# Designing a minibinder for a cupin domain protein

The binder covers a surface formed largely by loops on its target, a cupin domain-containing protein from Solirubrobacterales. These loops present aromatic rings, charged side chains and exposed backbone. All structures and binding changes described here come from a computer model's assessment of each variant, not from measurement.

Target sequence: MGRLADAAARGPAVPSGRPATNRRTAMDGYALRRTEELASIHGGAVKLAAAELGVESFGLQVLDFPAGFDGYPEHDHAADGQEEVYAVLGGSAKFTVDGERVPVGPGDLLRVGPRSRRRLDPGPDGVRILAIGCAPSGAYERPEGFRLAAGA

Starting binder, a helical protein of 89 residues: MLEELIKRALEAIENGADGEEFMEVLASIYKELAEKGYSRAEIHKIFKKIFKRAREEFGPELMEKLFMEMASSKDKELFSFFHNVYFGL

Predicted structure:
Amino acid sequence: MGRLADAAARGPAVPSGRPATNRRTAMDGYALRRTEELASIHGGAVKLAAAELGVESFGLQVLDFPAGFDGYPEHDHAADGQEEVYAVLGGSAKFTVDGERVPVGPGDLLRVGPRSRRRLDPGPDGVRILAIGCAPSGAYERPEGFRLAAGA
Amino acid sequence: MLEELIKRALEAIENGADGEEFMEVLASIYKELAEKGYSRAEIHKIFKKIFKRAREEFGPELMEKLFMEMASSKDKELFSFFHNVYFGL
């Protein structure tokens, strides 16, 4: 990526303090992405890591919720059997799992079973969470809302 | 029957439905299926097919706009159901 002129002409990369390799390999090799470069929904709050990295076998999203964010409705995964792990990367939050309050901070790992209803309230400085999900059978189907735009 | 339900949902979007109008159409379809005895899991699968077709036809940007507008619905549980079908959240 060139300097400012090249970045302006291309539009995608806003330089960060850390170099990244943006290779996509369809079958073998590796893919490396910066979280801030990931395609997202909900105004940037849900970053589509699995789709961008080409992961097909499990869900992988970065939840980047500012304080007061309310776009993560209470829900469960009874329909697809998905268990989910929430790994807190930064900030803080309070989960409510089946009515029970579970405060979390950096380094915490929280598993929520498929039939448990969960709600997430970001802390005063927001929260960044890596969310990982799949059914114990290993089956995973990417939701339509997590698919990248055509031609992306 | 599935194709008729898909047609109803897609026609609403084609005709310029905002999130409130789209939510009303989806709720109508949900109610019809529930009255016919479909389980929540069966209704979930039907709406997956409806939303897949809608996204294919109208694109992900319009679909997300509609869902964000639907978030103002007074029926929070039904909105959460549709949101979960489309976004898995």

Substitutions are always in the binder. Each mutant is made from, and compared with, the parent sequence, meaning the best design so far.

## Mutant 1

Problem: Met68 grazes target His42, and the terminal Leu89 rests on target Tyr72 and Phe146. What follows from changing methionine 68 to leucine and leucine 89 to serine?

Solution: Computed binding is about the same, and the parent sequence stays. Leu68 remains peripheral, while Ser89 meets target Tyr72 and His75, suggesting that Leu89 contributes little in this pose.

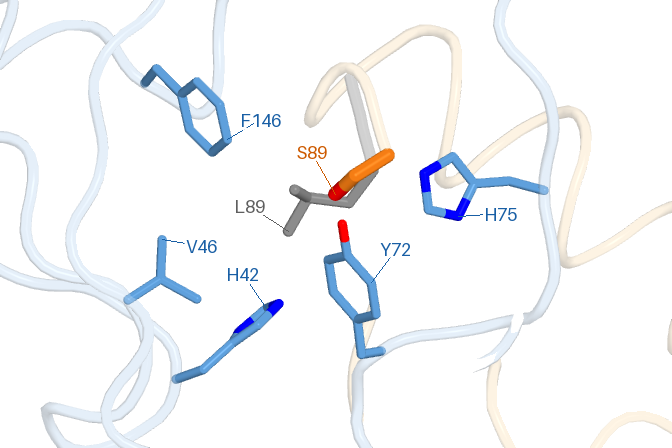
Leucine 89 to serine, with the old side chain gray, the new one orange, and target residues including Tyr72, His75 and Phe146 blue. Throughout, dashed lines are the polar contacts of just the one model drawn; the description keeps to bonds found in a majority of the models.

## Mutant 2

Problem: Phe87, in helix 5, lies against target Ile41, His42 and Gly145, and Leu89 against Tyr72 and Phe146. What about phenylalanine 87 to tyrosine with leucine 89 to asparagine?

Solution: The modelled interface improves greatly, and both substitutions are carried forward. The pose shifts, and Tyr87 adds target Phe146 to its contacts. Asn89 reaches the target's strands, hydrogen bonding with Gln61, Glu84 and the backbone of Leu60 and Ala131, while its own backbone bonds to target Tyr140. This polar network plausibly helps, though the two substitutions cannot be separated here.

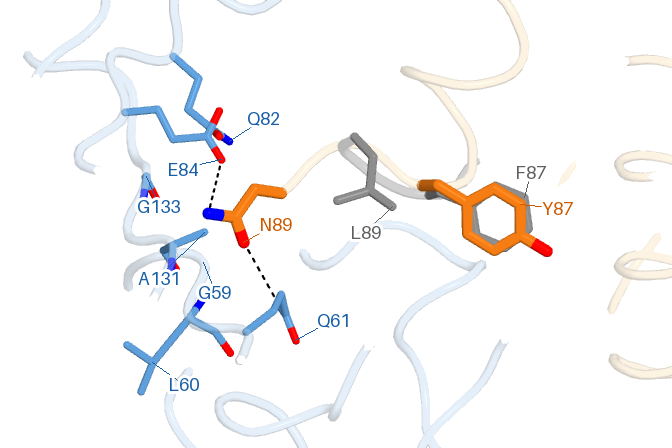
Leucine 89 to asparagine and phenylalanine 87 to tyrosine near target Gln61, Glu84 and Ala131, with the old binder laid onto the new pose.

## Mutant 3

Problem: Ser80, in helix 5, bonds to the backbone of target Glu74, and Asn89 to the strands. How does serine 80 to glutamate with asparagine 89 to leucine fare?

Solution: The pair is predicted to weaken binding and is dropped. Leu89 occupies the same site without side-chain hydrogen bonds. Glu80 takes over binder Glu77's salt bridge to target Arg117 but approaches the negative Glu74. Either change could be responsible.

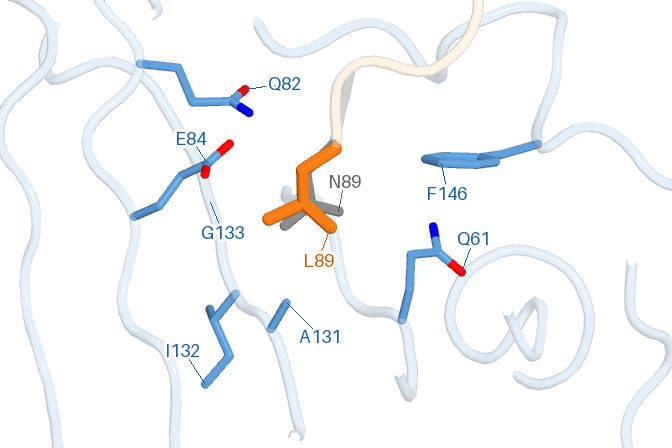
Asparagine 89 to leucine among target Gln61, Glu84, Ala131 and Ile132.

## Mutant 4

Problem: Lys48, in helix 3, forms a salt bridge with target Glu141, while Tyr86, in helix 5, leans on target Glu144 and Gly145. What do lysine 48 to arginine and tyrosine 86 to asparagine do?

Solution: Computed binding goes up, making this the parent sequence. Arg48 keeps the salt bridge and adds a hydrogen bond to the backbone of target Arg142. Asn86 gives up the ring's packing but retains a backbone bond to Gly145. Arginine's additional hydrogen bond donors may explain the gain, although neither substitution is tested alone.

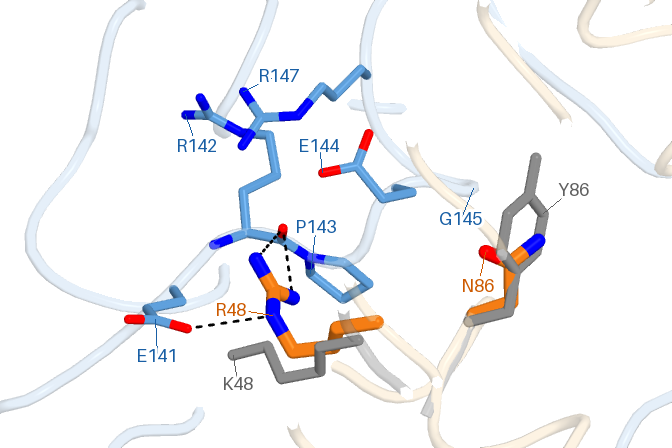
Tyrosine 86 to asparagine and lysine 48 to arginine beside target Glu141, Arg142 and Gly145.

## Mutant 5

Problem: His83, in helix 5, touches target Pro73. What is the effect of histidine 83 to tryptophan?

Solution: The modelled interaction gets stronger, and tryptophan joins the parent sequence. Trp83 spreads across target Tyr72, Pro73 and His75, and neighboring binder Asn84 now bonds to target His77 and Asp80. The broader ring probably seats the helix better on this loop.

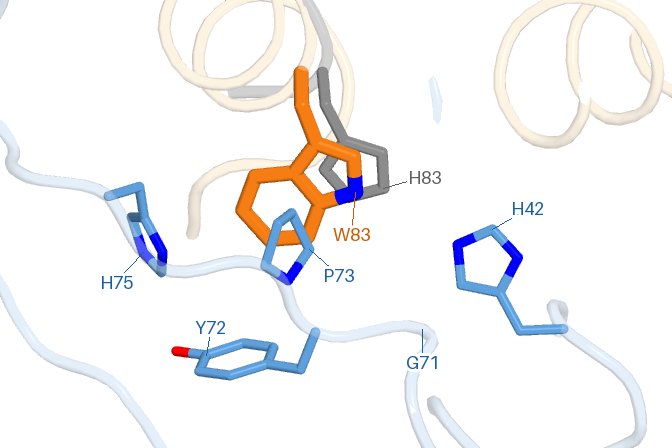
Histidine 83 to tryptophan against target Tyr72, Pro73 and His75.

## Mutant 6

Problem: Arg48 engages target Glu141 and Arg142, and Trp83 covers Tyr72, Pro73 and His75. What happens with arginine 48 to lysine and tryptophan 83 to histidine?

Solution: This mutant is strongly disfavored by the calculation. Lys48 touches Glu141 without a salt bridge or backbone bonds, and His83 reaches only Pro73. The loss exceeds the earlier gain from tryptophan, suggesting that arginine matters too.

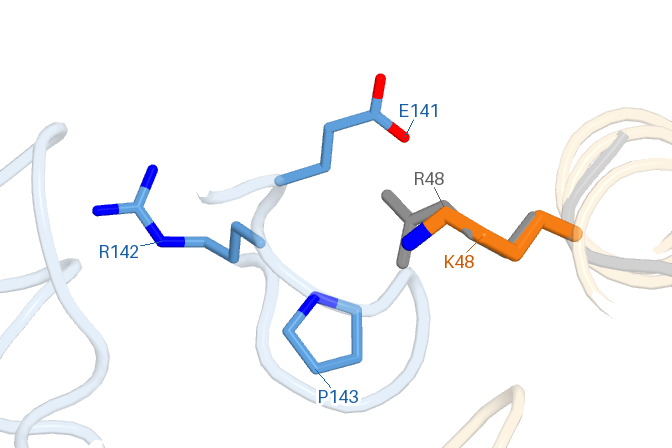
Arginine 48 to lysine beside target Glu141, Arg142 and Pro143.

## Mutant 7

Problem: Lys52, in helix 3, contacts target Glu144, and Ser80 now sits against target His75. What comes of lysine 52 to arginine and serine 80 to asparagine?

Solution: Computed binding goes down. Arg52 still touches Glu144 but nears target Arg147, Asn80 turns to target Glu74, and binder Asn84 loses its bond to Asp80. Charge repulsion or a less suitable fit at position 80 could be the cause.

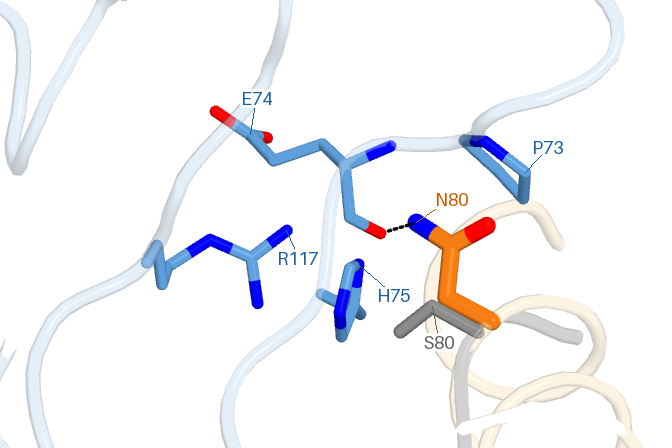
Serine 80 to asparagine near target Glu74, His75 and Arg117.

## Mutant 8

Problem: Arg55, in helix 3, bonds to the backbone of target Glu144 and Arg147, while Glu77, in helix 5, pairs with target Arg117. What about arginine 55 to glutamate with glutamate 77 to aspartate?

Solution: The modelled interface deteriorates. Asp77 preserves the salt bridge, but Glu55 merely rests on Glu144. Glutamate cannot donate hydrogen bonds to backbone carbonyls, which probably accounts for the decline.

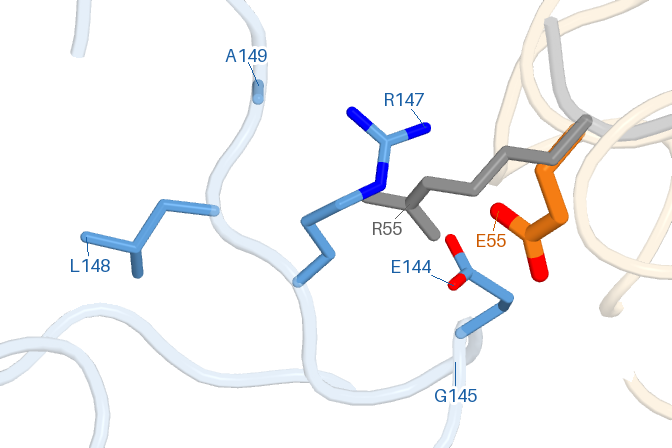
Arginine 55 to glutamate beside target Glu144 and Arg147.

## Mutant 9

Problem: Arg48 pairs with target Glu141, and Asn89 bonds to target Gln61, Glu84 and Ala131. How does arginine 48 to lysine with asparagine 89 to glutamate fare?

Solution: Predicted binding weakens sharply. The model cannot place the binder reliably, so contacts offer no explanation. Repulsion between Glu89 and target Glu84 is only a possibility.

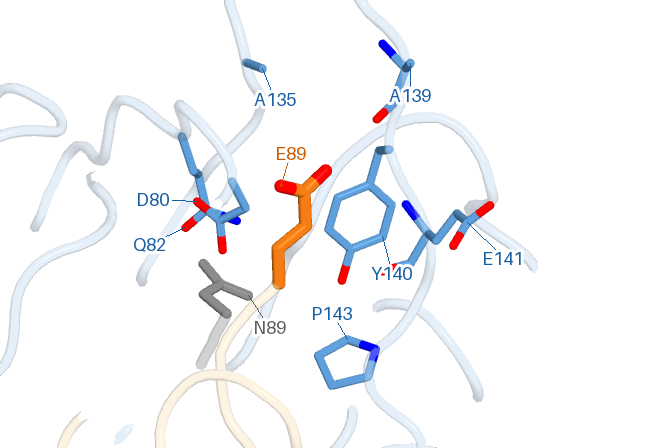
Asparagine 89 to glutamate, with the mutant laid onto the earlier design's pose, near target Asp80, Gln82 and Tyr140.

## Mutant 10

Problem: Asn86 shares a backbone bond with target Gly145, and Asn89 lies against the target's strands. What results from asparagine 86 to tyrosine and asparagine 89 to leucine?

Solution: The modelled interaction gets much weaker. Tyr86 regains its packing on target Glu144 and Gly145, while Leu89 moves toward target Val46, Leu63, Tyr72 and Phe146. These greasier contacts apparently cannot replace the asparagine's polar network.

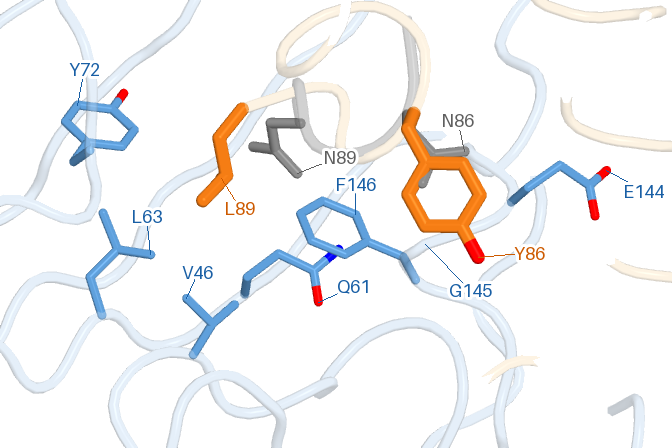
Asparagine 89 to leucine and asparagine 86 to tyrosine with target Leu63, Tyr72, Glu144 and Phe146.

## Mutant 11

Problem: Arg48 holds target Glu141 and Arg142, and Tyr87 spans target Ile41, His42, Gly145 and Phe146. What do arginine 48 to tyrosine and tyrosine 87 to leucine do?

Solution: Computed binding drops steeply. Tyr48 hydrogen bonds with target Arg142, Glu144 and Arg147 but cannot form a salt bridge, and Leu87 no longer reaches Ile41 or His42. The missing charge and the missing ring at 87 may both count.

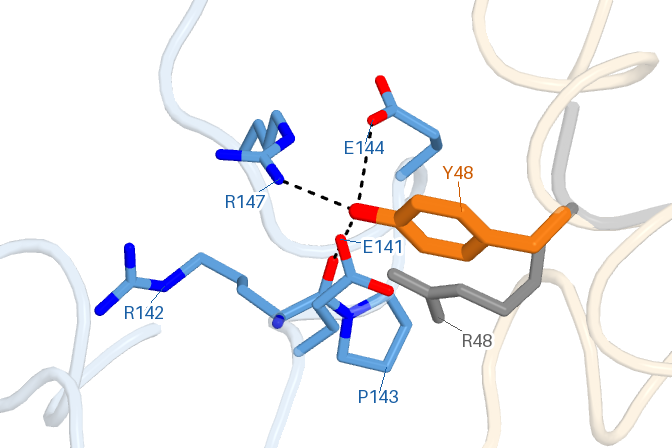
Arginine 48 to tyrosine among target Glu141, Arg142, Glu144 and Arg147.

## Mutant 12

Problem: Arg40, in helix 3, brushes target Asp76 and Ala79. What is the effect of arginine 40 to lysine?

Solution: Predicted binding is essentially unchanged, so the parent sequence stays. Lys40 only skims Ala79, as suits a position on the rim. Binder Glu77 loses its salt bridge without evident cost.

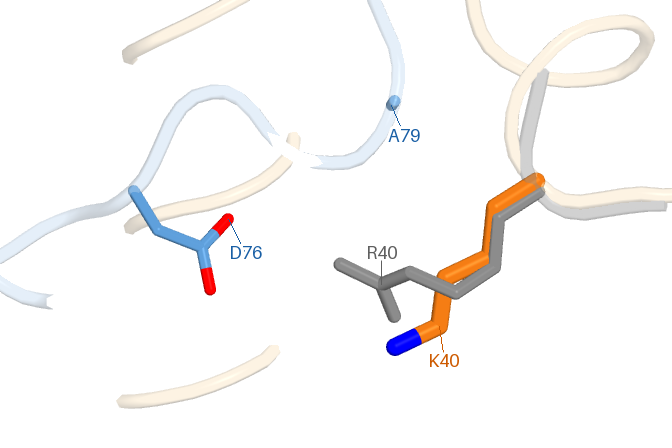
Arginine 40 to lysine near target Asp76 and Ala79.

## Mutant 13

Problem: Asn89 bonds to target Gln61, Glu84 and Ala131 through its side chain, and to Tyr140 through its backbone. What follows from asparagine 89 to alanine?

Solution: The calculation strongly disfavors it. Of these bonds, Ala89 keeps only the one to Tyr140. Because this substitution is made alone, it points to the asparagine side chain as a major contributor to predicted binding.

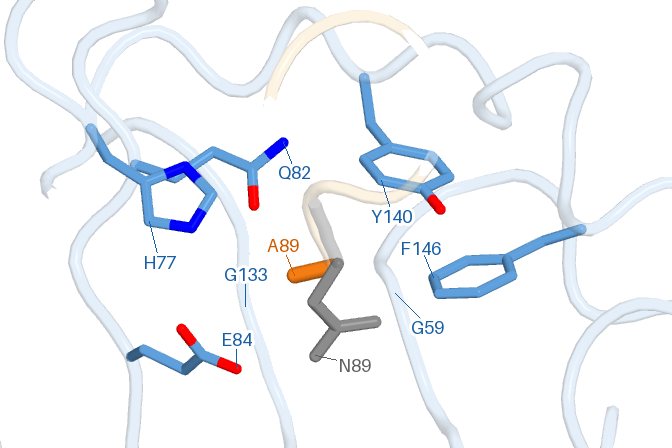
Asparagine 89 to alanine near target Gly59, Glu84 and Tyr140.

## Mutant 14

Problem: Arg40 lightly contacts target Asp76 and Ala79, and His44, a helical turn away, rests on Ala79. What about arginine 40 to valine with histidine 44 to asparagine?

Solution: Computed binding holds roughly steady, and neither substitution is kept. Both new side chains lie against Ala79, so this edge of the interface seems tolerant of varied chemistry.

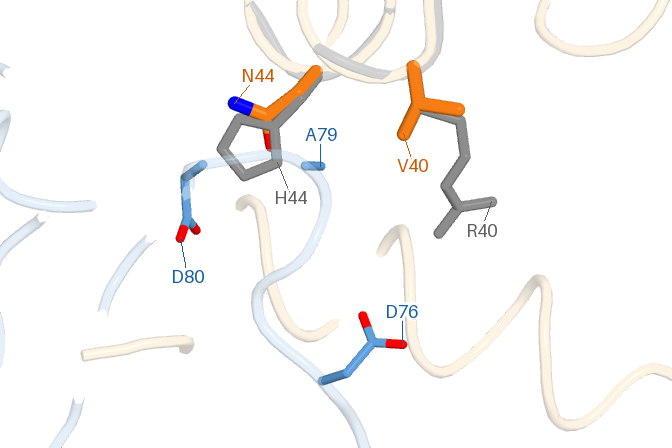
Histidine 44 to asparagine and arginine 40 to valine by target Asp76, Ala79 and Asp80.

## Mutant 15

Problem: Glu77 forms a salt bridge with target Arg117. What does glutamate 77 to aspartate do alone?

Solution: The calculation has no clear preference, and the parent sequence stays. The shorter acid still reaches Arg117. This implicates the replacement of Arg55 in the decline of mutant 8.

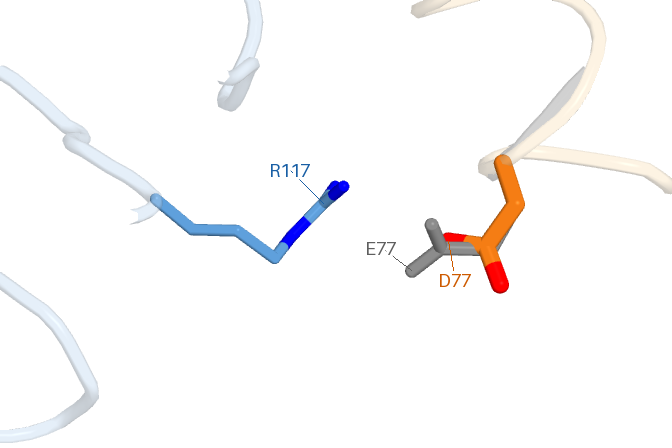
Glutamate 77 to aspartate beside target Arg117.

## Mutant 16

Problem: Asn89 nestles against target Gly59 and bonds to Gln61, Glu84, Ala131 and Tyr140. How does asparagine 89 to glycine fare?

Solution: The modelled interface deteriorates markedly. Gly89 makes backbone bonds to Gln61 and Tyr140, but these seem a poor replacement for the side-chain amide. A floppier tail may add to the cost.

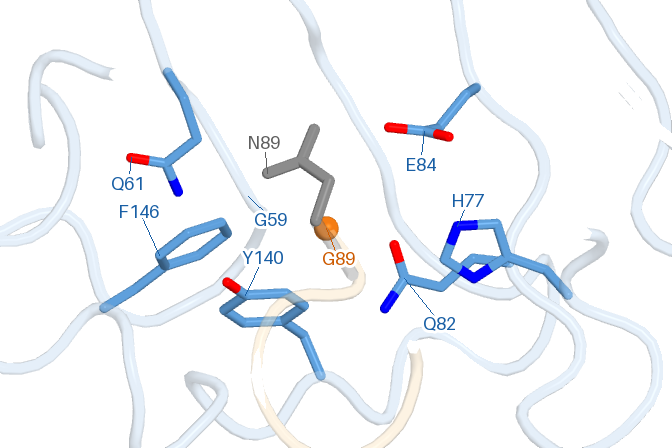
Asparagine 89 to glycine near target Gln61, Glu84 and Tyr140.

## Mutant 17

Problem: Trp83 covers target Tyr72, Pro73 and His75, while Asn89 bonds to the strands. What comes of tryptophan 83 to histidine and asparagine 89 to leucine?

Solution: Together they are predicted to weaken binding greatly. His83 touches Pro73 and bonds to target His42 but leaves Tyr72 and His75. Leu89 fills the strand site without the amide's hydrogen bonds. The two losses probably add up.

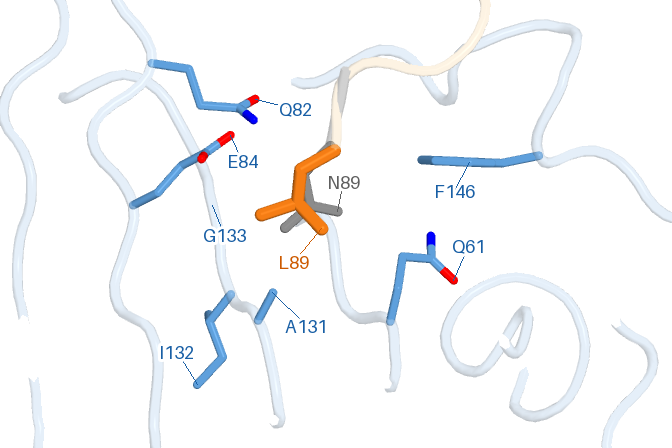
Asparagine 89 to leucine against target Gln61, Glu84, Ala131 and Ile132.

## Mutant 18

Problem: Arg55 bonds to the backbone of target Glu144 and Arg147, and Glu64, in helix 4, to the side chain and backbone of target His42. What do arginine 55 to lysine and glutamate 64 to lysine do?

Solution: Computed binding goes far down. Lys55 preserves the backbone bonds and adds a salt bridge to Glu144, whereas Lys64 scarcely reaches target His42 and Gly43. The charge reversal at 64 is the likelier cause, though it is not isolated.

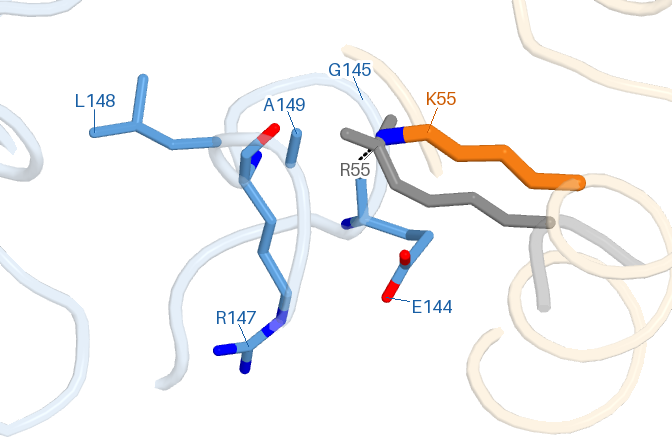
Arginine 55 to lysine beside target Glu144 and Arg147.

## What the target wants from a binder

The best design is mutant 5, with a confidently modelled interface and far better predicted binding than the start. It carries lysine 48 to arginine, histidine 83 to tryptophan, tyrosine 86 to asparagine, phenylalanine 87 to tyrosine and leucine 89 to asparagine.

Final binder: MLEELIKRALEAIENGADGEEFMEVLASIYKELAEKGYSRAEIHKIFRKIFKRAREEFGPELMEKLFMEMASSKDKELFSFFWNVNYGN

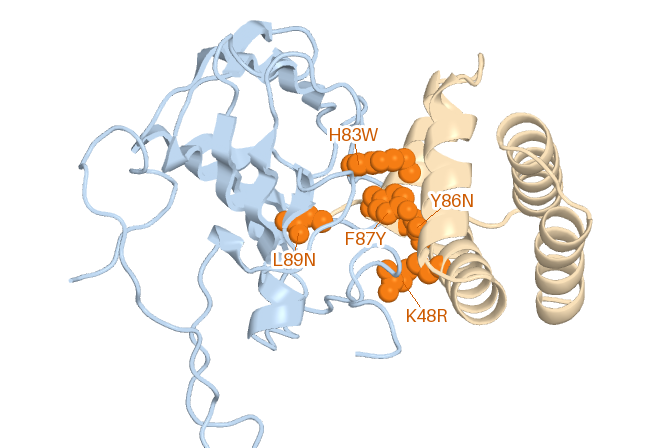
The whole final complex, with the target pale blue, the binder pale orange and side chains that differ from the start as orange spheres.

The predictions most clearly favor asparagine at binder position 89, bonding to target Gln61, Glu84 and Ala131, and tryptophan at 83, covering target Tyr72, Pro73 and His75. With less certainty, because the evidence comes from paired substitutions, they favor arginine at 48 for target Glu141 and Arg142, a long hydrogen bond donor at 55 for the target backbone, glutamate at 64 for target His42, and tyrosine at 87 between target Ile41 and Phe146.

Binder positions 40, 44, 68 and 77 tolerate the substitutions tried, and 86 appears to act through its backbone. The predictions argue against shrinking Asn89 or making it hydrophobic, and against a smaller ring at 83. More tentatively, they discourage an acid at 89, charge reversal at 55 or 64, leucine at 87 and enlarging Ser80.